# An antibody Fv against a Chloroflexota BON domain-containing protein

The starting design was an antibody Fv, with paired heavy-chain and light-chain variable domains, set against a BON domain-containing protein from a Chloroflexota bacterium. Every structure here was computed, as was every judgment that a change raised, lowered or preserved binding; nothing was measured.

Target: MQNNKRRTSDTLKPATYQIKLQGKLDESWSSWFDEMTVTAEIDADGRPITTLTGRVTDQPALHGLLSRIRDLGLLLLSVQRIN

Starting design: VH: EVQLVESGGGLVQPDGSLRLSCAVSGYSITEYNFWNWIRQTPGKGLEWVASVEYDGNTNYNPSVKGRITISRDGSKNTFYLQMNSLRAEDTAVYYCAKRLTLLVENDSSVWGQGTLVTVSS VL: DIQLTQSPSSLSASVGDRVTITCRASKSTGSGRNQIVNWYQQKPGRAPKLLIYAVSHLASGVPSRFSGSGSGTDFTLTISSLQPEDFATYYCQQLHNSLRTFGQGTKVEIK

The two are predicted to dock like this:
């Protein structure tokens, strides 16, 4: 079976990501972000930074999450795959 | 305090052109954010028209199909809406706005007071 | 294209009443979670003011009598106890794939 080429391997390889955003979100946002862990800190310049950490099922899910972050108007600072 | 002030509205003939300006104070339009034009027809309805991002990326309501262009000038801290081939249905109050959703803690949605565009006929 | 239909188009209510306004999207933009649906309040002659963002989150400075809920295609703004300053027109708005769509508005009038 050959279909769309958002390939089967993308759907079979979940990974843990750490995503940093400028701004302060408290942990009540965890459910909006599909139960990712929400932590906050202050950077060297005194700006609030939010880190989202959690498992993302596949590449389409990652791109969907990043699209929603952009549409919500949050400044994306980094995306890091941990494993 | 961030303020947005629209200008350039007025009476225009069908098929005419008009450029609206949104002067921004208290925030640089080249820093991260979203800059929007929204219009409201007399007596009702809000309609998003276009947006430009800090890096120059633009998005348009499909309903304006190439008749409308959003742009910016960082040196004047101003963004613009160029409207061409104007029609009666383009008659509206036009608002400019910083961001349409929320928000990191110290960044909020700010709107101007609106400028009226009337397309006669 | 996503269209938003608000219900009702207008209503009359008294101070202290609980008011519920619904917003229905013509199609769902995902799994029904993490959607960007906002609510605005507009008084005559004024620019709209953001009340609720991302379905249920209160904008800064907005009284807690305002709340939002919903998922999928159905979203609700609730005012738990209407105050005199709440007589206005309310708009829902959805953001998806960089496109912004407003509902047609709901006018809340004093009875």
């Amino acid at each position: 079976m050959q279909n769309n080429k958002r390939r089967t391997s993308d759907t079979l390889k979940p990974a843990t990501y750490q995503i940093k955003l400028q701004g302060k979100l408290d942990e009540s946002w965890s459910s909006w972000f599909d139960e990712m862990t929400v932590t906050a800190e202050i950077d060297a310049d005194g700006r609030p930074i939010t880190t989202l950490t959690g498992r993302v099922t596949d590449q389409p899910a990652l791109h969907g999450l990043l699209s929603r972050i952009r549409d919500l108007g949050l400044l994306l600072l980094s995306v890091q795959r941990i494993n | 305090e961030v303020q947005l002030v629209e200008s350039g509205g007025g009476l225009v003939q069908p098929d005419g052109s008009l450029r609206l300006s949104c002067a921004v104070s208290g925030y640089s339009i080249t820093e991260y954010n979203f800059w929007n034009w929204i219009r409201q027809t007399p007596g009702k309805g809000l309609e998003w028209v276009a947006s430009v991002e800090y890096d120059g990326n633009t998005n348009y309501n499909p309903s304006v199909k190439g008749r409308i262009t959003i742009s910016r000038d960082g040196s004047k801290n101003t963004f613009y809406l160029q409207m061409n081939s104007l029609r009666a249905e383009d008659t509206a109050v036009y608002y400019c706005a910083k961001r349409l959703t929320l928000l990191v803690e110290n960044d909020s949605s700010v709107w101007g007071q609106g400028t009226l565009v009337t397309v006669s006929s | 294209d996503i269209q938003l239909t608000q219900s009702p188009s207008s209503l009359s209510a008294s101070v202290g009443d609980r008011v519920t306004i619904t917003c229905r999207a013509s199609k769902s933009t995902g799994s029904g979670r993490n959607q960007i649906v906002n609510w605005y309040q507009q008084k005559p002659g004024r620019a709209p003011k953001l009340l609720i963002y991302a379905v249920s989150h209160l904008a800064s400075g907005v009284p807690s009598r305002f709340s939002g809920s919903g998922s999928g295609t159905d979203f609700t703004l609730t005012i738990s106890s209407l105050q005199p300053e709440d007589f206005a027109t309310y708009y829902c708005q959805q953001l998806h794939n960089s496109l912004r769509t407003f509902g047609q508005g709901t006018k809340v009038e004093i009875k």

Numbering runs sequentially along each chain rather than following an antibody scheme. Heavy-chain Tyr32, Phe34 and Arg99 lay against the target's Gly73–Leu75 loop. The light chain covered the target's helical residues, with CDR-L2 on Trp29, CDR-L1 on Trp32 and CDR-L3 around Asp71.

## The heavy-chain and light-chain loops

Round 1 combined heavy-chain Tyr32→Asn/Val104→Thr with light-chain Asn34→Leu/Ser98→Thr. On the target, Tyr32 had touched Leu74 and Leu75, Val104 Gly23, Asn34 Trp32 and Arg68, and Ser98 Asp71. The variant was predicted to bind far worse. It could not be placed reliably, so no single change can be blamed.

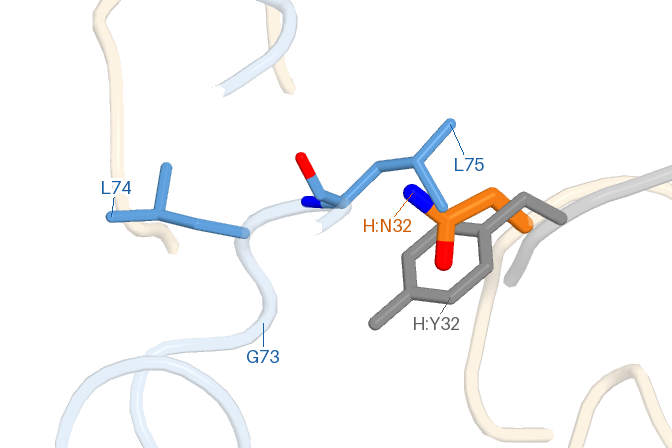
Heavy-chain Tyr32→Asn, laid onto the earlier pose beside target Gly73, Leu74 and Leu75, with the old side chain gray, the new one orange and target residues blue. Each close-up shows one of several predicted models, with close polar atoms joined by dashes; the text goes by what most predictions agree on, which may be fewer bonds.

Round 2 tried heavy-chain Tyr32→Asp/Glu105→Asp with light-chain Gly32→Asn/Ile36→Pro. Besides Tyr32's leucine contacts, Glu105 had grazed target Lys24 and Ile36 had rested on Trp32, Asp71 and Leu72; Gly32 had no stable partner. Predicted binding stayed put, and the starting design was retained. Asp32 only brushed Leu75 and Pro36 kept just Trp32, but new backbone hydrogen bonds from heavy-chain Leu102 and Leu103 to target Asp71 and Leu72 may have compensated.

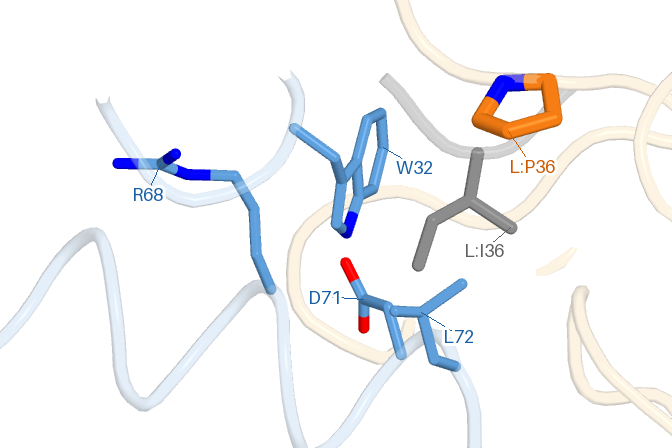
Light-chain Ile36→Pro with target Trp32, Arg68, Asp71 and Leu72.

Round 3 made heavy-chain Val104→Asp and light-chain Arg33→Asp/Ala54→Lys/Ser98→Gly. Val104, Ala54 and Ser98 had met target Gly23, Trp29 and Asp71 respectively, while Arg33 had no lasting contact. Taken together, the changes appeared in the prediction to disfavor binding and were dropped. No dependable pose emerged, though putting charges at two nonpolar contacts could have been costly.

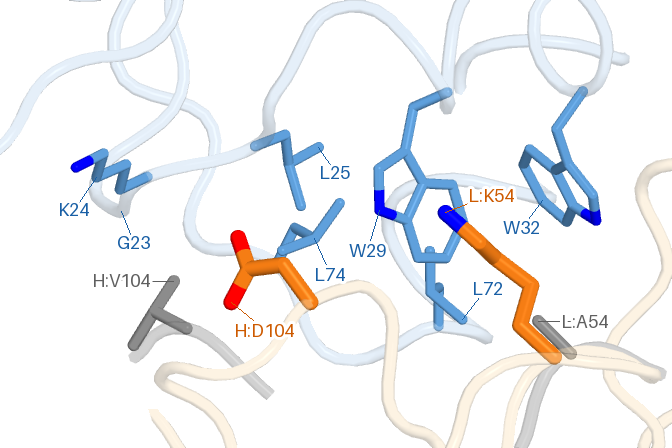
Light-chain Ala54→Lys and heavy-chain Val104→Asp, laid onto the earlier pose near target Gly23, Lys24, Trp29 and Trp32.

## The third CDR of each chain

Round 4 changed light-chain Leu95→Ile, at a CDR-L3 position resting against target Asp71. With this applied, predicted binding was enhanced, making it the best design so far. Isoleucine touched the same residue. Branching nearer the backbone may have steadied the loop, but the contacts do not explain the gain.

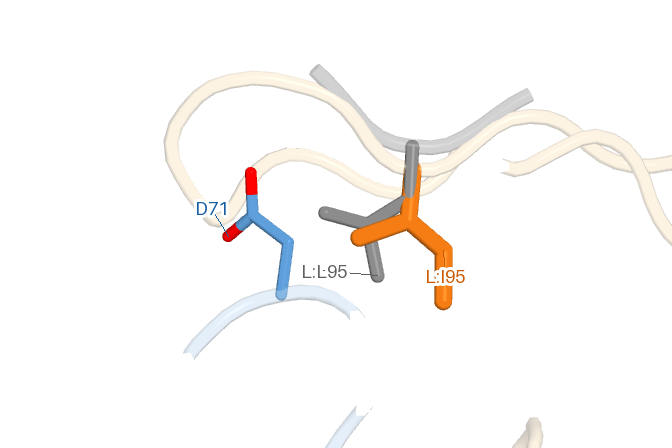
Light-chain Leu95→Ile beside target Asp71.

Round 5 made heavy-chain Leu103→Ser in CDR-H3, where leucine had no consistent target contact. Put simply, the binder was predicted to stick more tightly, and the change was carried forward. Serine had no consistent contact in this model either, so the reason was unclear.

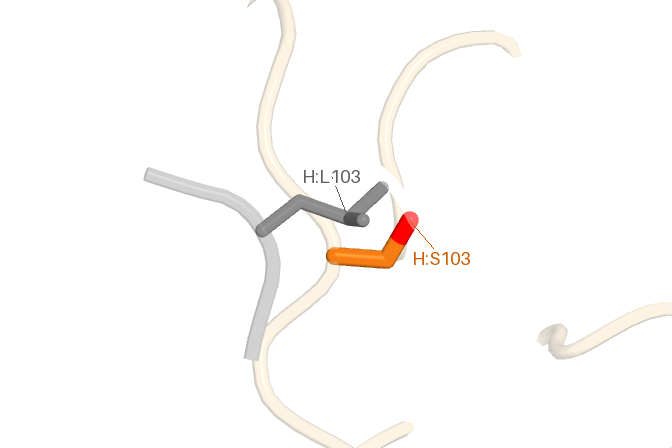
Heavy-chain Leu103→Ser, with no target residue near enough to draw.

## Around the target's Ser67–Leu75 stretch

Round 6 joined heavy-chain Tyr32→Phe to light-chain Asn34→Pro/His96→Glu/Asn97→Asp. Tyr32 had been hydrogen-bonding to the backbone of target Gly73 and Leu74, and Asn34 had contacted Trp32, Asp34 and Arg68. His96 had skimmed Arg68 and Asp71, and Asn97's backbone had bonded to Asp71. The variant was predicted to bind better, and it became the best design so far.

Phe32 lost the hydrogen bonds but still covered Leu74 and Leu75, suggesting that the hydroxyl was dispensable. Pro34 kept Trp32 and a backbone bond to Arg68. Asp97 gained a hydrogen bond to Ser67, despite sitting near the like-charged Asp71, and light-chain Arg33 formed a salt bridge with target Asp34. The credit belongs to the set.

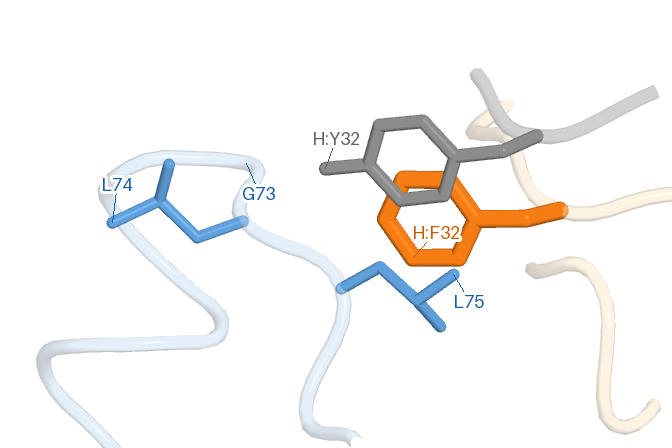
Heavy-chain Tyr32→Phe with target Gly73, Leu74 and Leu75.

Round 7 brought heavy-chain Asn57→Ile and light-chain Ser98→Gly/Arg100→Tyr. Asn57 had grazed target Arg70, Ser98's backbone had bonded to Asp71, and Arg100 had no regular partner. Predicted binding went up, and all three changes were kept. Gly98 preserved the bond, which needs no side chain, while Ile57 and Tyr100 added no contacts. The gain may have been indirect, since heavy-chain Tyr54 now reached target Leu75 and Ser103 reached Leu74.

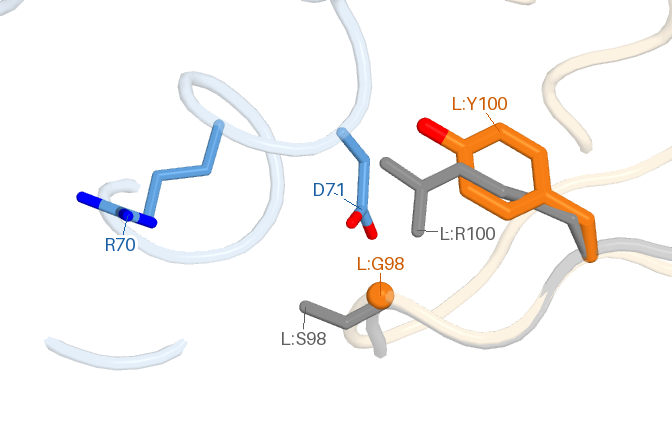
Light-chain Ser98→Gly/Arg100→Tyr near target Arg70 and Asp71.

Round 8 tested heavy-chain Phe32→Lys/Thr101→Ser with light-chain Tyr53→Asp/Asp97→Met. On the target, Phe32 had covered Leu74 and Leu75, Thr101 Leu72, and the framework residue Tyr53 Trp29, while Asp97 had bonded to Ser67. As a group, the changes appeared in the model to disfavor binding and were set aside. Lys32 lost Leu74, Ser101 made only glancing contacts, Asp53 left Trp29, and Met97 touched Ser67 without a hydrogen bond. Trading two aromatic rings for charges plausibly hurt on this hydrophobic surface.

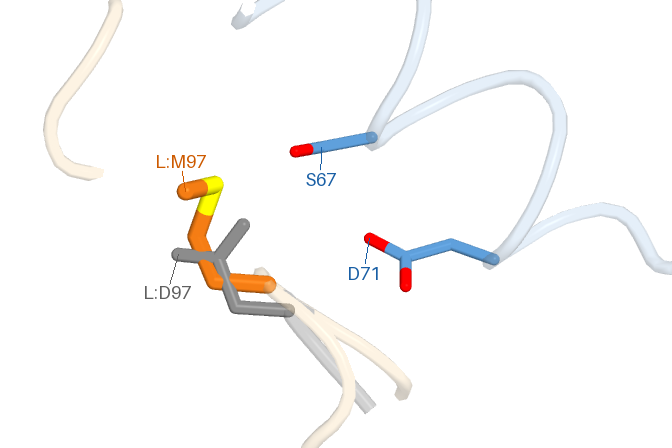
Light-chain Asp97→Met with target Ser67 and Asp71.

## Where CDR-H3 meets the target's leucines

Round 9 paired heavy-chain Ile57→Thr/Ser103→Trp with light-chain Pro34→Asn/Glu96→His. Ser103 by now nestled against target Trp29, Leu72 and Leu74, hydrogen-bonding to Leu72's backbone. Pro34 had rested on Trp32, while Ile57 and Glu96 had brushed Arg70 and Asp71. With these changes, modelled binding was reduced, so the round 7 design stayed. The pose shifted, and Trp103 lay on Gln22 and Leu75 instead. Asn34 and His96 both pressed against Arg68, but heavy-chain Arg99 lost Gly73. The shift may have mattered, though its cause was not isolated.

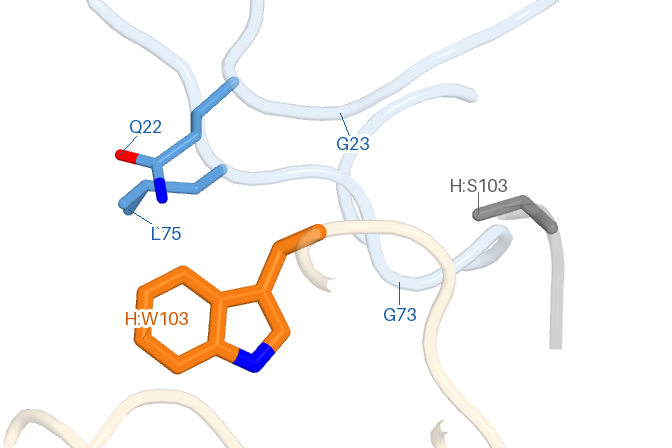
Heavy-chain Ser103→Trp near target Gln22, Gly23, Gly73 and Leu75, with the old binder laid onto the new pose.

Round 10 made heavy-chain Ile57→Trp/Ser103→Thr and light-chain Ile95→Val, at the positions facing target Arg70, Leu72 and Asp71 respectively. The binder was expected to stick about as before, and the changes were not adopted. Thr103 kept the hydrogen bond to Leu72 and touched Leu25, Trp29 and Leu74. Val95 still met Asp71, and Trp57 only grazed Arg70, so the similar outcome probably reflected a similar interface.

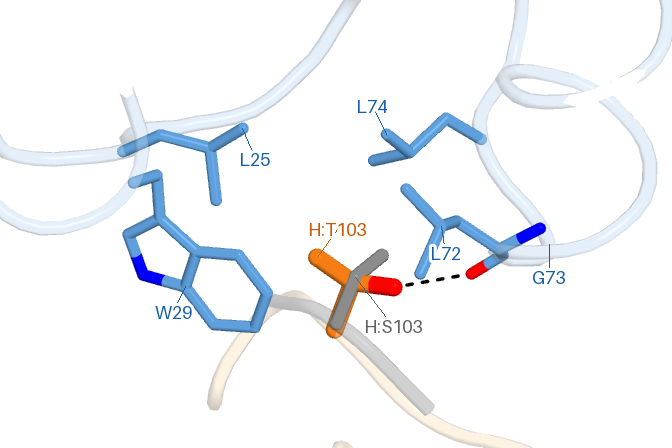
Heavy-chain Ser103→Thr among target Leu25, Trp29, Leu72, Gly73 and Leu74.

## The charged rim

Round 11 changed light-chain Arg33→Trp. The arginine had formed a salt bridge with target Asp34, bonded to Ala61's backbone and lain along Gly64, Leu65 and the like-charged Arg68. The variant was predicted to bind about equally, and arginine stayed. Tryptophan lost the polar bonds but covered much the same surface plus Phe33. Added packing and relief from charge repulsion may have balanced the loss.

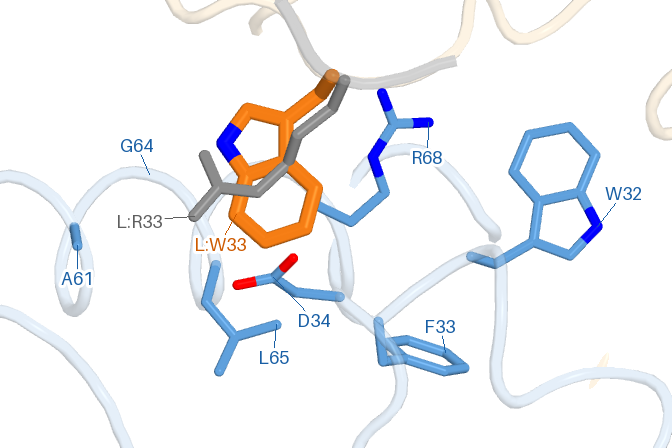
Light-chain Arg33→Trp with target Phe33, Asp34, Ala61, Gly64, Leu65 and Arg68.

Round 12 made heavy-chain Asp55→Tyr in CDR-H2, where aspartate had formed a salt bridge with target Arg70. Computed binding held level, and the change was not kept. Tyrosine found no stable contact, suggesting that the bridge contributed little, perhaps because heavy-chain Glu53 also paired with Arg70.

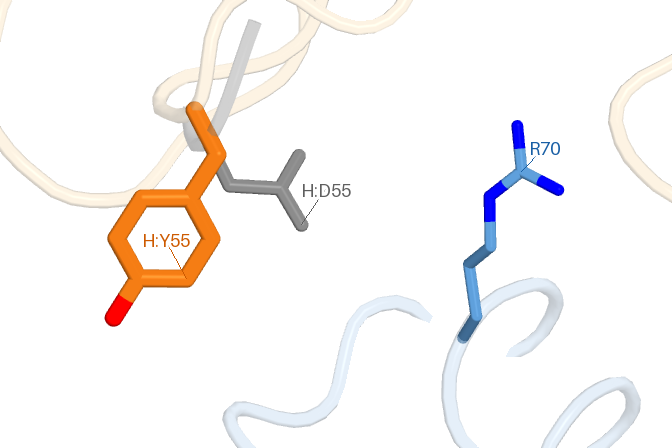
Heavy-chain Asp55→Tyr beside target Arg70.

## CDR-H3 between the target's two loops

Round 13 combined heavy-chain Ser103→Tyr/Val104→Asp with light-chain Ala59→Glu/Glu96→His. Ser103 had held its bond to target Leu72, and Val104 had leaned on Gly23 and Leu25. Glu96 had skimmed Asp71, and Ala59 had no steady partner. Together, the changes were predicted to disfavor binding and were discarded. Tyr103 touched Leu25 and Leu74 without the hydrogen bond, and Asp104 lost its hold on the target. Aspartate here had also featured in round 3 and may suit this nonpolar spot poorly, though it was never tested alone.

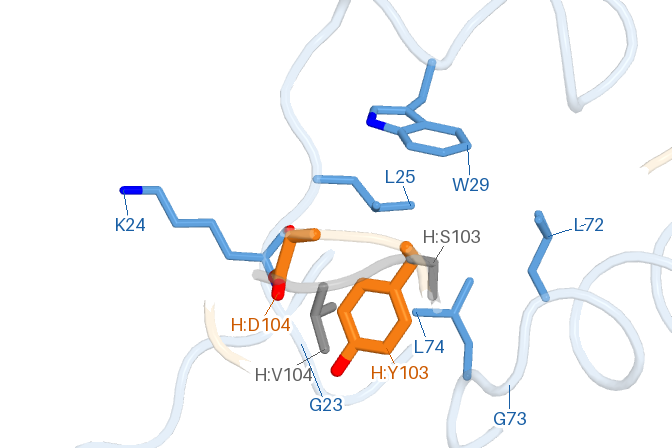
Heavy-chain Ser103→Tyr/Val104→Asp near target Gly23, Leu25, Trp29, Leu72 and Leu74.

Round 14 tried heavy-chain Thr101→Ser, removing a methyl group from a residue that had rested on target Leu72. With this applied, predicted binding was maintained, and threonine stayed. Serine hydrogen-bonded to Gly73's backbone, while heavy-chain Arg99 switched its bond from Gly73 to Asp71, apparently an even trade. This change alone was therefore unlikely to explain round 8.

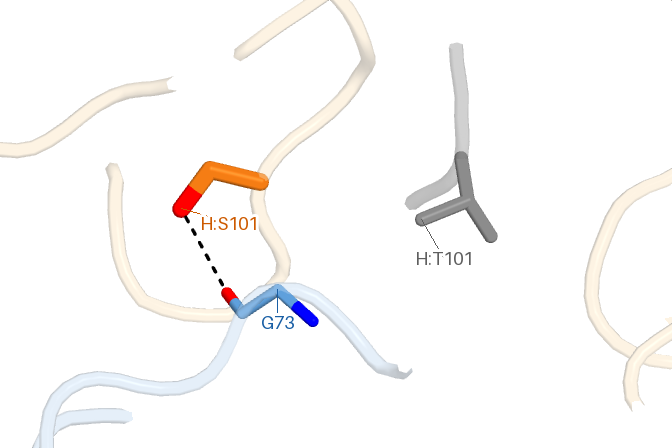
Heavy-chain Thr101→Ser beside target Gly73, with the old binder laid onto the new pose.

Round 15 made heavy-chain Ser103→Phe, replacing the serine that touched target Trp29, Leu72 and Leu74. Put simply, the binder was predicted to stick about as before, and serine was retained. Phe103 lay on Gln22 and Leu75 and made a backbone hydrogen bond with Gly73. A ring could apparently find another berth, so bulk alone does not explain rounds 9 and 13.

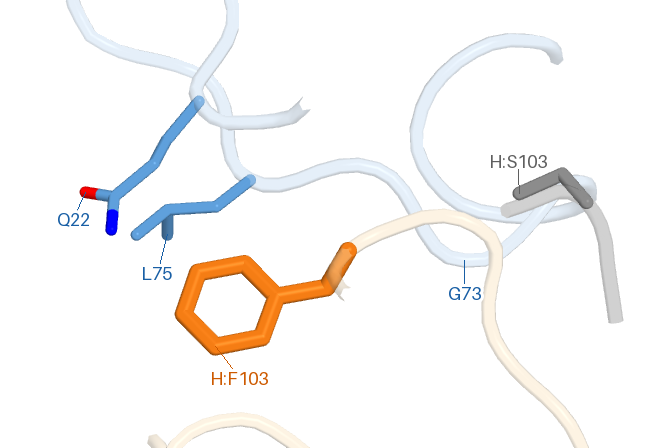
Heavy-chain Ser103→Phe with target Gln22, Gly73 and Leu75, the old binder laid onto the new pose.

## The whole interface

The best design overall came from round 7, with a confidently modelled interface and far better predicted binding than the start. It carried heavy-chain Tyr32→Phe/Asn57→Ile/Leu103→Ser and light-chain Asn34→Pro/Leu95→Ile/His96→Glu/Asn97→Asp/Ser98→Gly/Arg100→Tyr.

Final design: VH: EVQLVESGGGLVQPDGSLRLSCAVSGYSITEFNFWNWIRQTPGKGLEWVASVEYDGITNYNPSVKGRITISRDGSKNTFYLQMNSLRAEDTAVYYCAKRLTLSVENDSSVWGQGTLVTVSS VL: DIQLTQSPSSLSASVGDRVTITCRASKSTGSGRPQIVNWYQQKPGRAPKLLIYAVSHLASGVPSRFSGSGSGTDFTLTISSLQPEDFATYYCQQIEDGLYTFGQGTKVEIK

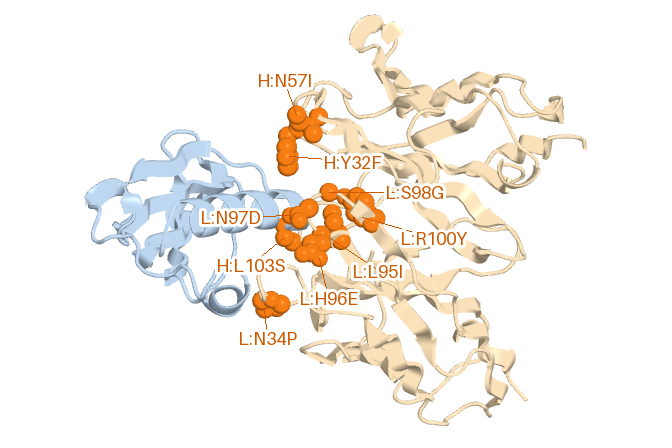
The final complex, with the target pale blue, the binder pale orange and side chains that differ from the start as orange spheres.

The predictions favored nonpolar cover for the target's tryptophans and leucines. Heavy-chain Phe32 and Tyr54 served the Leu74–Leu75 patch, and Val104 served Gly23 and Leu25. Light-chain Pro34, Ile36, Tyr53 and Ala54 covered Trp29 and Trp32. Around target Asp71, the models favored isoleucine over leucine at light-chain 95, with backbone hydrogen bonds from positions 97 and 98. At heavy-chain 103 they preferred serine to leucine, although phenylalanine did about as well as serine. The salt bridges from light-chain Arg33 and heavy-chain Asp55 each seemed replaceable.

The predictions mainly argued against sets of changes that put charges on the nonpolar contacts, particularly heavy-chain 104 and light-chain 53 and 54. That caution rests on combined changes, and one combination with aspartate at heavy-chain 32 was tolerated.